# Reshaping a minibinder against an Algoriphagus DUF2141 protein

The starting design is a 94-residue helical minibinder: QPIIGSPEELELFVIEAESFARELPAGSAERRELERLIAAAARDPDDARPLIRYGIRQAYKLLAFQRGGEPDPDNPEDMQRVIDVLERLVERAQ

Its target is a DUF2141 domain-containing protein from Algoriphagus: MKLALLSLLFILSISPTQSDLGSIELVISETSSDDGVIQLLIFDQKSGWPESLDEAWKIVTIPIKNGVAKKTIRDVPAGNYAVIVFHDHDKNGQIRKNKVGYPLDNFGFSNNPSLLFGIPSFDKCSKKVIAGELTLFEIDLR

In silico complex, binder last:
Amino acid sequence: MKLALLSLLFILSISPTQSDLGSIELVISETSSDDGVIQLLIFDQKSGWPESLDEAWKIVTIPIKNGVAKKTIRDVPAGNYAVIVFHDHDKNGQIRKNKVGYPLDNFGFSNNPSLLFGIPSFDKCSKKVIAGELTLFEIDLR
Amino acid sequence: QPIIGSPEELELFVIEAESFARELPAGSAERRELERLIAAAARDPDDARPLIRYGIRQAYKLLAFQRGGEPDPDNPEDMQRVIDVLERLVERAQ
């Protein structure tokens, strides 16, 4: 009986704490069409930003309706996150090999930074996810 | 025909170049050179061409990223797409 109680306490103590977790709401807007899907990479670190599939924290696919793609991601560890978005018009699953349509219409970055001087840093694109809160990542592809 | 066609577009371009320069490592040769190009363009629009050329190089890198392969600098169609990227970026920033 006492050994079983200790085993139960150990199981409870190894569970992730809810106090460390928040949520992300992704809202991708102003897509050029509803064709295809939104593919995106979420990074929790600078390493591999913006395109390394192996170093991305999460890869997400979101359907488009009326020029908007939305998704909520729960149980996100508190920390800094940055997002790169691709509009995959032909649903080929090739995040890095998007066909060239009109320049810039097919991708975007969290915080909607200027791209005048190239790909923005992780720091420019990052938002802090706070435990117990929903953090909005609103990305405009226009 | 100039890519940066107005004083307002040049001012925006200079502001964004300053923001980018601050992200480069302090004391680096690249940051010092970019700061020189920015100062020249801010002082006199006729001296802005080296900064605009730097911007064209960054647009080249962005297009290479988008395509998953580098544009051919000897292909006029590829270089027109680099120019189109830069023009679109200036338009978006307004």

Binder helices 1 and 3 surround the target's loop residue F117. Helix 3 continues across a hydrophobic surface around target F107 and I119, while helix 4 rests against target P103, L104 and D105. None of these binders has been made or assayed; all structures and outcomes are computed. Each trial modifies the best design so far, called the incumbent.

## 1. E16Y/E23Y

Following E16Y/E23Y, the binder is predicted to hold the target far less tightly. On helix 1, E16 lies against target L116 and F117, while E23 hydrogen-bonds to target S121 and pairs with K124. The variant has no reliable placement. Tyrosine cannot preserve that salt bridge, though either substitution could be responsible.

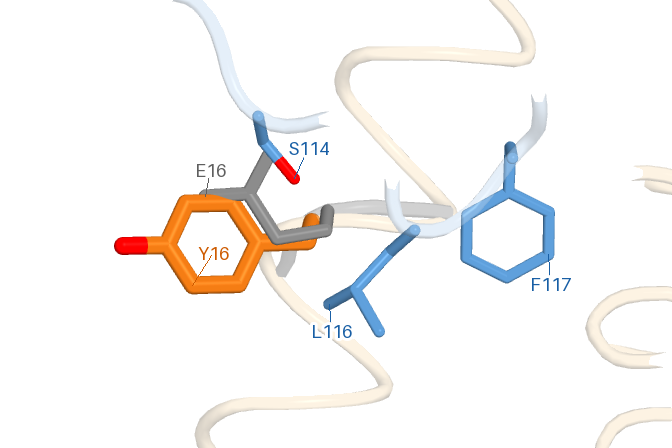
E16Y overlaid on the earlier pose, with the old side chain gray, the new one orange, and target S114, L116 and F117 blue. Here and below, any dashes link polar atoms that lie close in one sampled model; the text follows the consensus of the predictions, so the two can differ.

## 2. E23D/L89M

For E23D/L89M, the computed verdict is strongly unfavorable. Aspartate keeps the charge facing target K124 but shortens its reach. Methionine replaces a branched helix 4 leucine nestled against target L104, L115 and L116. The resulting complex is too uncertain to show which change matters.

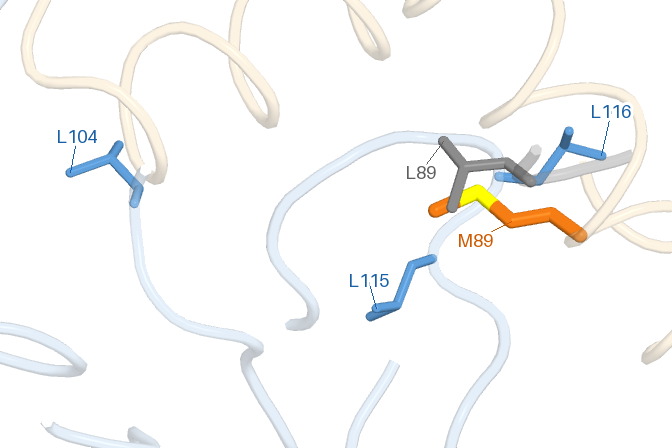
L89M beside target L104, L115 and L116.

## 3. L37F/Q58S

The L37F/Q58S variant is expected to bind far worse. Q58 on helix 3 touches target F117, which serine may be too short to reach. L37 on helix 2 has no consistent target contact, so phenylalanine might instead disturb the binder's own packing. No dependable pose supports either explanation.

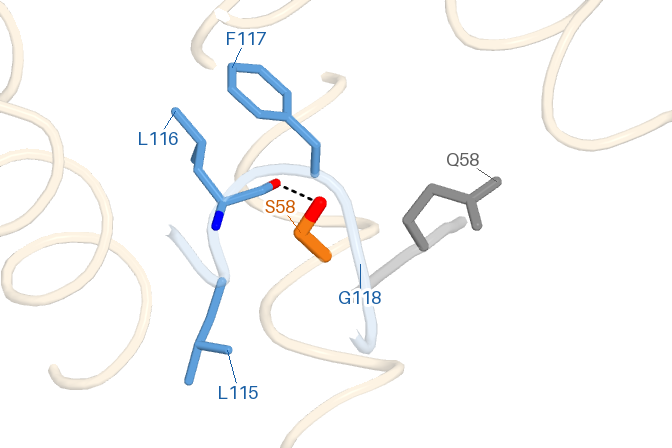
Q58S near target L115, L116, F117 and G118.

## 4. A17E/R67T/R88M

After A17E/R67T/R88M, predicted binding is much weaker, with no settled pose. Glutamate puts a charge where little A17 meets the ring of target F117, plausibly a poor match. Methionine forfeits R88's salt bridge to target D105, while threonine replaces an arginine that only grazes target R96 and V100.

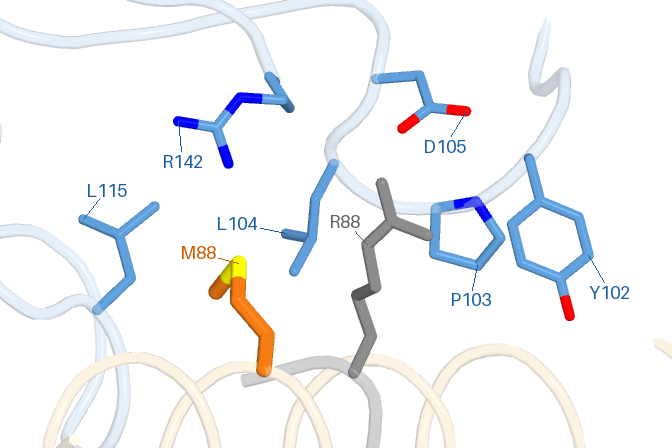
R88M overlaid on the earlier pose near target L104 and D105.

## 5. F13W/L62W/R92Y

The modelled verdict on F13W/L62W/R92Y is strongly unfavorable. In the incumbent, F13 meets target L116 and F117, L62 sits among target L104, F107, L115 and I119, and R92 hydrogen-bonds to the backbone of target L141. Bulky rings may crowd these sites, but the variant cannot be placed with confidence.

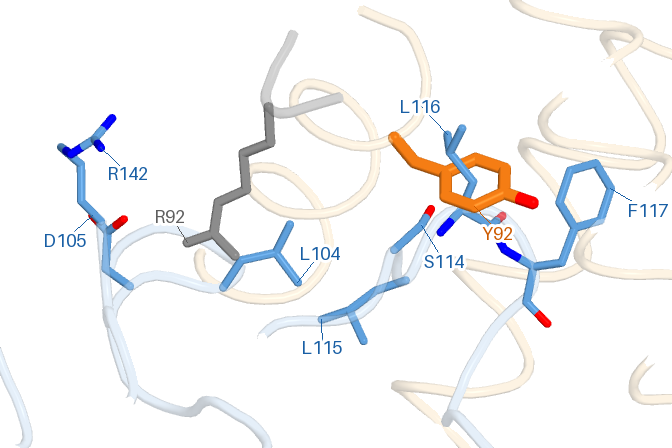
R92Y overlaid on the earlier pose near target L104, D105 and R142.

## 6. E23D/G69E

The E23D/G69E variant is predicted to bind better and becomes the incumbent. D23 keeps the bonds to target S121 and K124 and adds packing against S121. In a binder loop, E69 forms a new salt bridge with target K99. The backbone of binder S19 also gains a hydrogen bond to target K124.

Either substitution may contribute. Since E23D is tolerated here, L89M looks the likelier problem in trial 2.

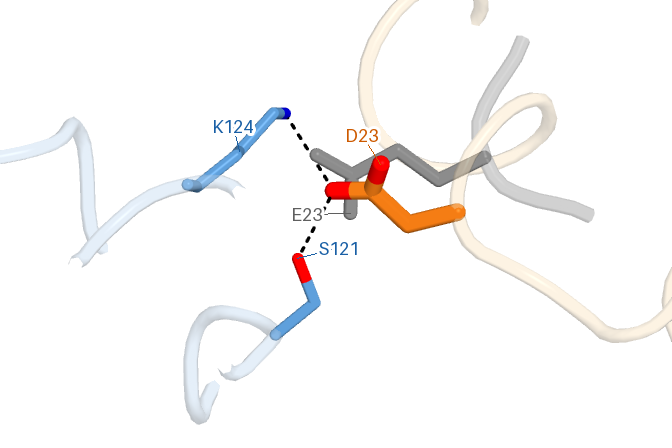
E23D with target S121 and K124.

## 7. D23Y/Q58N

Following D23Y/Q58N, expected affinity falls sharply, and the pose is unresolved. Tyrosine removes the charge paired with target K124, while asparagine shortens a side chain touching target F117. Alongside trials 1 and 3, this suggests keeping an acid at 23 and glutamine at 58, though neither is tested alone.

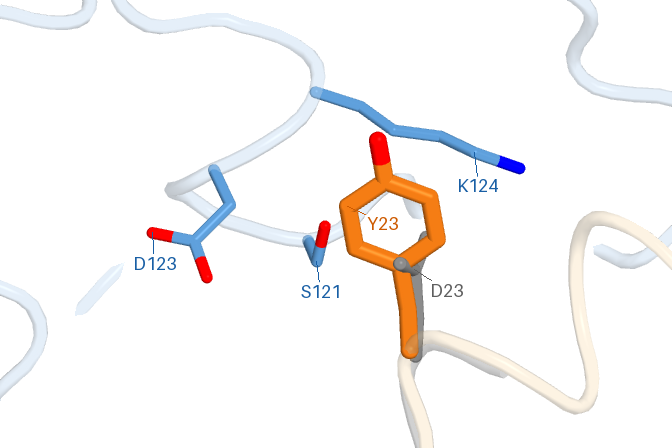
D23Y overlaid on the earlier pose near target S121, D123 and K124.

## 8. F13W/S19D/R92Y

For F13W/S19D/R92Y, the predicted verdict is unfavorable. W13 retains target L116 and F117, and D19 exchanges hydrogen bonds to target K124 for a salt bridge. Y92 leans on target R142, giving up arginine's hydrogen bond to that residue's backbone and its packing against target L104. Binder L89 also loses target L104, so a loosened helix 4 may explain the decline.

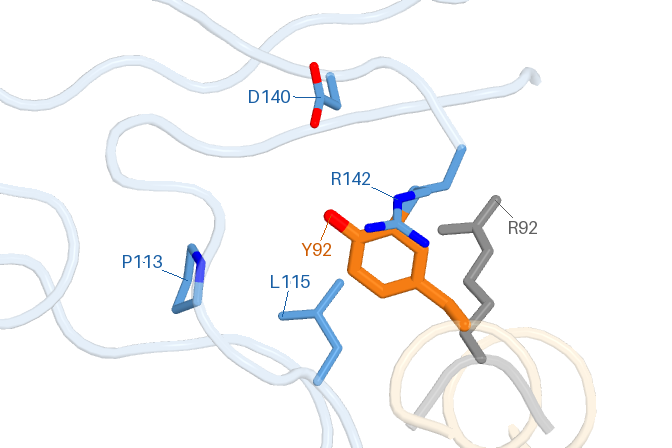
R92Y near target P113, L115 and R142, with the old binder overlaid on the new pose.

## 9. Q66I/R88E

The Q66I/R88E variant binds better in the model and is carried forward. I66 keeps glutamine's contacts with target P103 and F107 but drops its hydrogen bond to the target L104 backbone. E88 gives up the salt bridge to target D105 and settles against L104.

Isoleucine may better suit its nonpolar neighbors. Still, binder L62 also loses packing, so the contacts do not fully explain the gain.

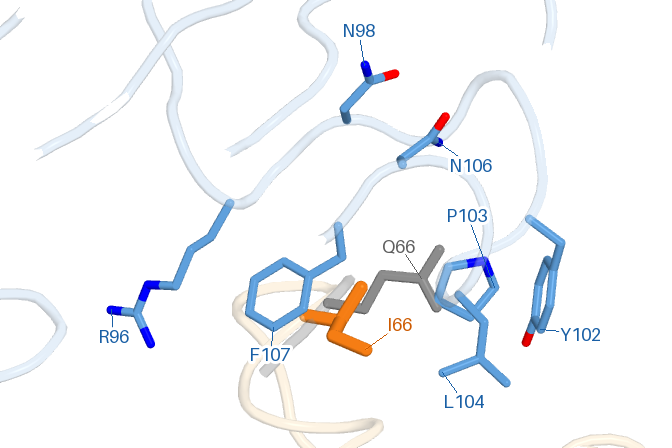
Q66I among target P103, L104 and F107.

## 10. F65E/V90I

The computed verdict on F65E/V90I is strongly unfavorable. On helix 3, F65 spans target P50, E51, I84, R96, F107 and I119; glutamate retains only I119. Charge probably suits this largely nonpolar patch poorly, and I90's fuller contact with target L116 does not compensate.

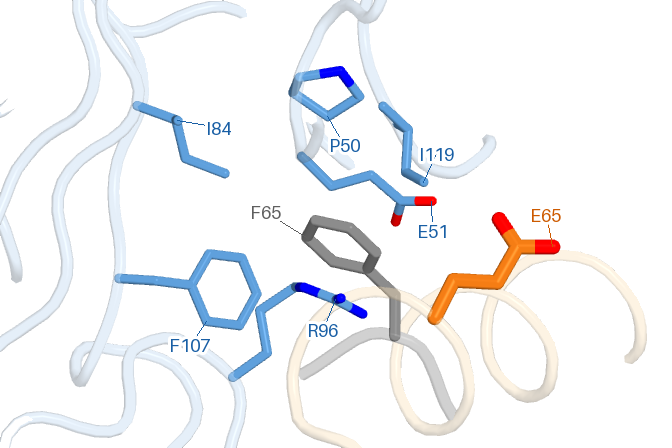
F65E with target P50, E51, I84, R96, F107 and I119.

## 11. L62F/L63G/R67S

With L62F/L63G/R67S, the binder is expected to bind far less tightly, and no trustworthy pose emerges. Phenylalanine may crowd the site L62 occupies beside target L115 and G118. Glycine removes the side chain touching target P103 and could destabilize helix 3. R67 has little contact to lose.

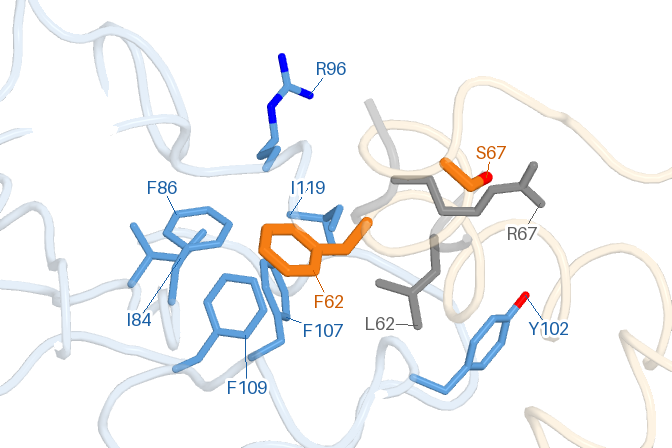
L62F and R67S overlaid on the earlier pose near target R96, F107 and I119.

## 12. A17Y/E69Q

The A17Y/E69Q variant is predicted to bind far worse. Tyrosine may not fit where alanine meets target F117, and neutral glutamine cannot keep the salt bridge to target K99. Both explanations are tentative because the variant's placement is uncertain.

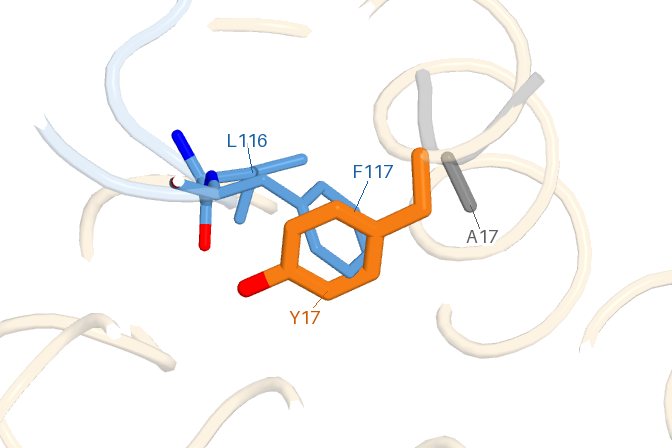
A17Y overlaid on the earlier pose beside target L116 and F117.

## 13. F65Q/R81I

Following F65Q/R81I, modelled binding weakens. Q65 merely brushes target R96 and I119, surrendering phenylalanine's broad packing, while I81 loses only a glancing contact with target Y102. This suggests that even an uncharged polar residue serves poorly at 65.

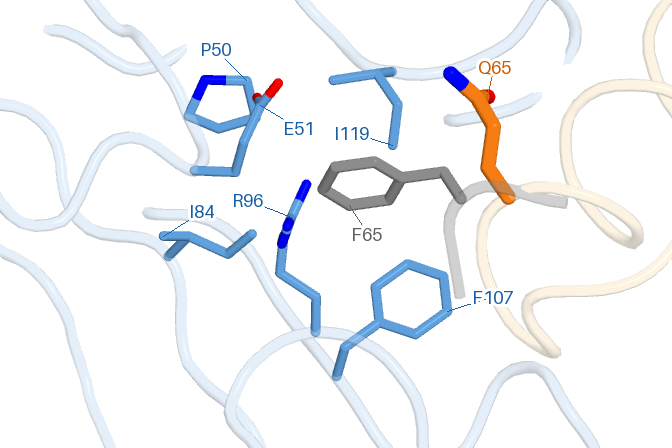
F65Q with target P50, R96, F107 and I119.

## 14. F13M/E16I/V85M

For F13M/E16I/V85M, the predicted verdict is unfavorable. M13 and I16 both keep target L116 and F117, and I16 adds target S114. However, M85 loses valine's contact with target L104, as do binder E88 and L89. As in trial 8, poorer seating of helix 4 is a plausible cause.

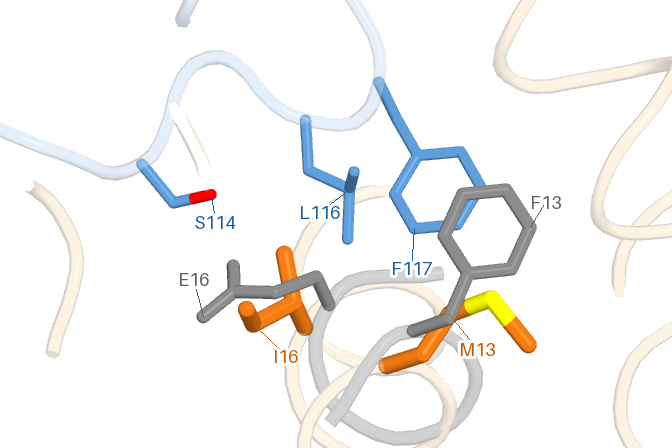
E16I and F13M beside target S114, L116 and F117.

## 15. E33R/F65L/R81I

The E33R/F65L/R81I variant is computed to bind better and becomes the incumbent. L65 keeps target P50, E51, F107 and I119 while releasing I84 and R96. Elsewhere, binder L51 reaches target F117, binder L62 regains target I119, and binder E16 trades target F117 for a hydrogen bond to S114.

Neither R33 nor I81 consistently touches the target. Because trial 13 also contains R81I, leucine's compact hydrophobic shape is the likely difference, though E33R could help indirectly.

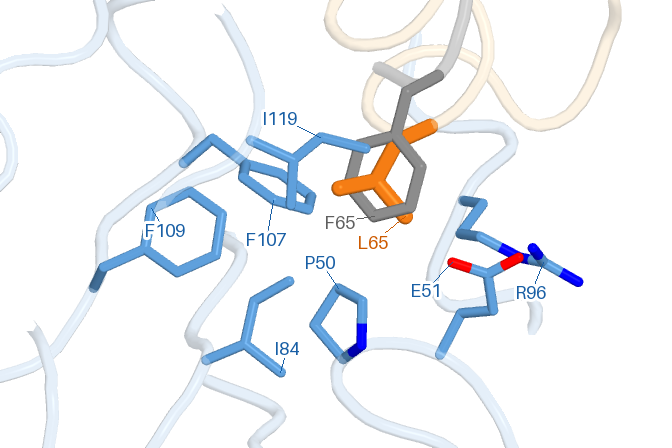
F65L among target P50, E51, F107 and I119.

## 16. F13Y/F20W/L62M

After F13Y/F20W/L62M, predicted affinity drops steeply. Y13 keeps phenylalanine's partners, W20 extends beyond target F117 to G118 and I119, and M62 adds target F107, while binder I66 loses target P103. These contacts do not explain so large a decline: touching more residues need not mean fitting better.

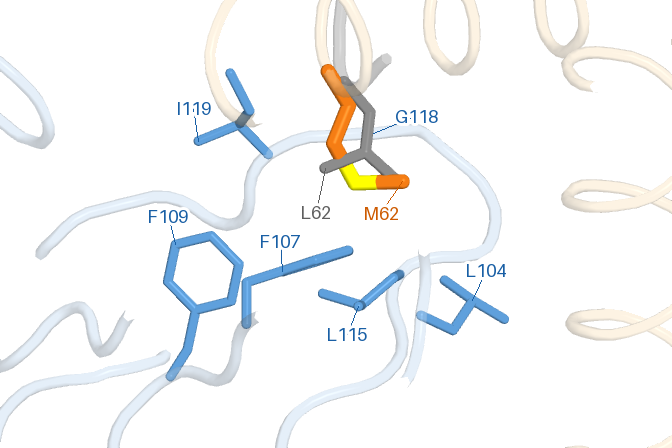
L62M among target F107, L115, G118 and I119.

## The resulting design

The best design comes from trial 15 and carries E23D/E33R/F65L/Q66I/G69E/R81I/R88E. It has a confidently modelled interface and is predicted to bind far better than the start.

Its sequence is: QPIIGSPEELELFVIEAESFARDLPAGSAERRRLERLIAAAARDPDDARPLIRYGIRQAYKLLALIRGEEPDPDNPEDMQIVIDVLEELVERAQ

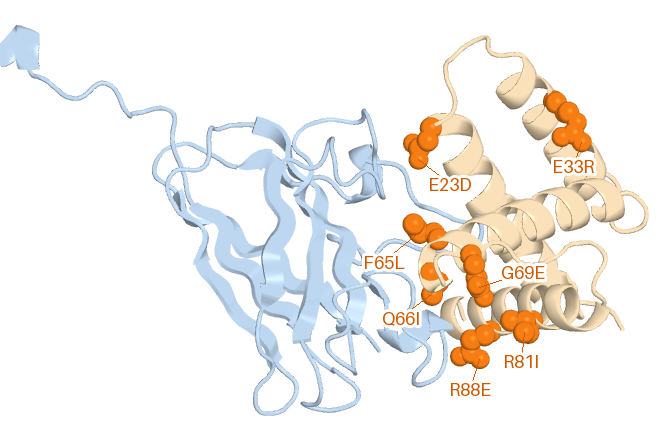
The final complex, with the target pale blue, the binder pale orange and the substituted side chains as orange spheres.

## What this target wants

The predictions favor enclosing target F117 with binder F13, F20, L51, Y54, Q58 and a small A17. Along helix 3, they favor medium-sized hydrophobic side chains: L62, L63, L65 and I66 cover the surface around target P103, F107 and I119. On helix 4, they favor keeping V85, E88, L89 and R92 against target L104. Acids at binder positions 23 and 69 complement target K124 and K99, while binder R92 pairs with target D105.

The predictions disfavor polar residues at 65, aromatic bulk at 17 or 62, charge at 17, loss of the acid at 23, shorter side chains at 58, and changes that pull helix 4 off target L104. Because every trial combines substitutions, each of these preferences remains an inference.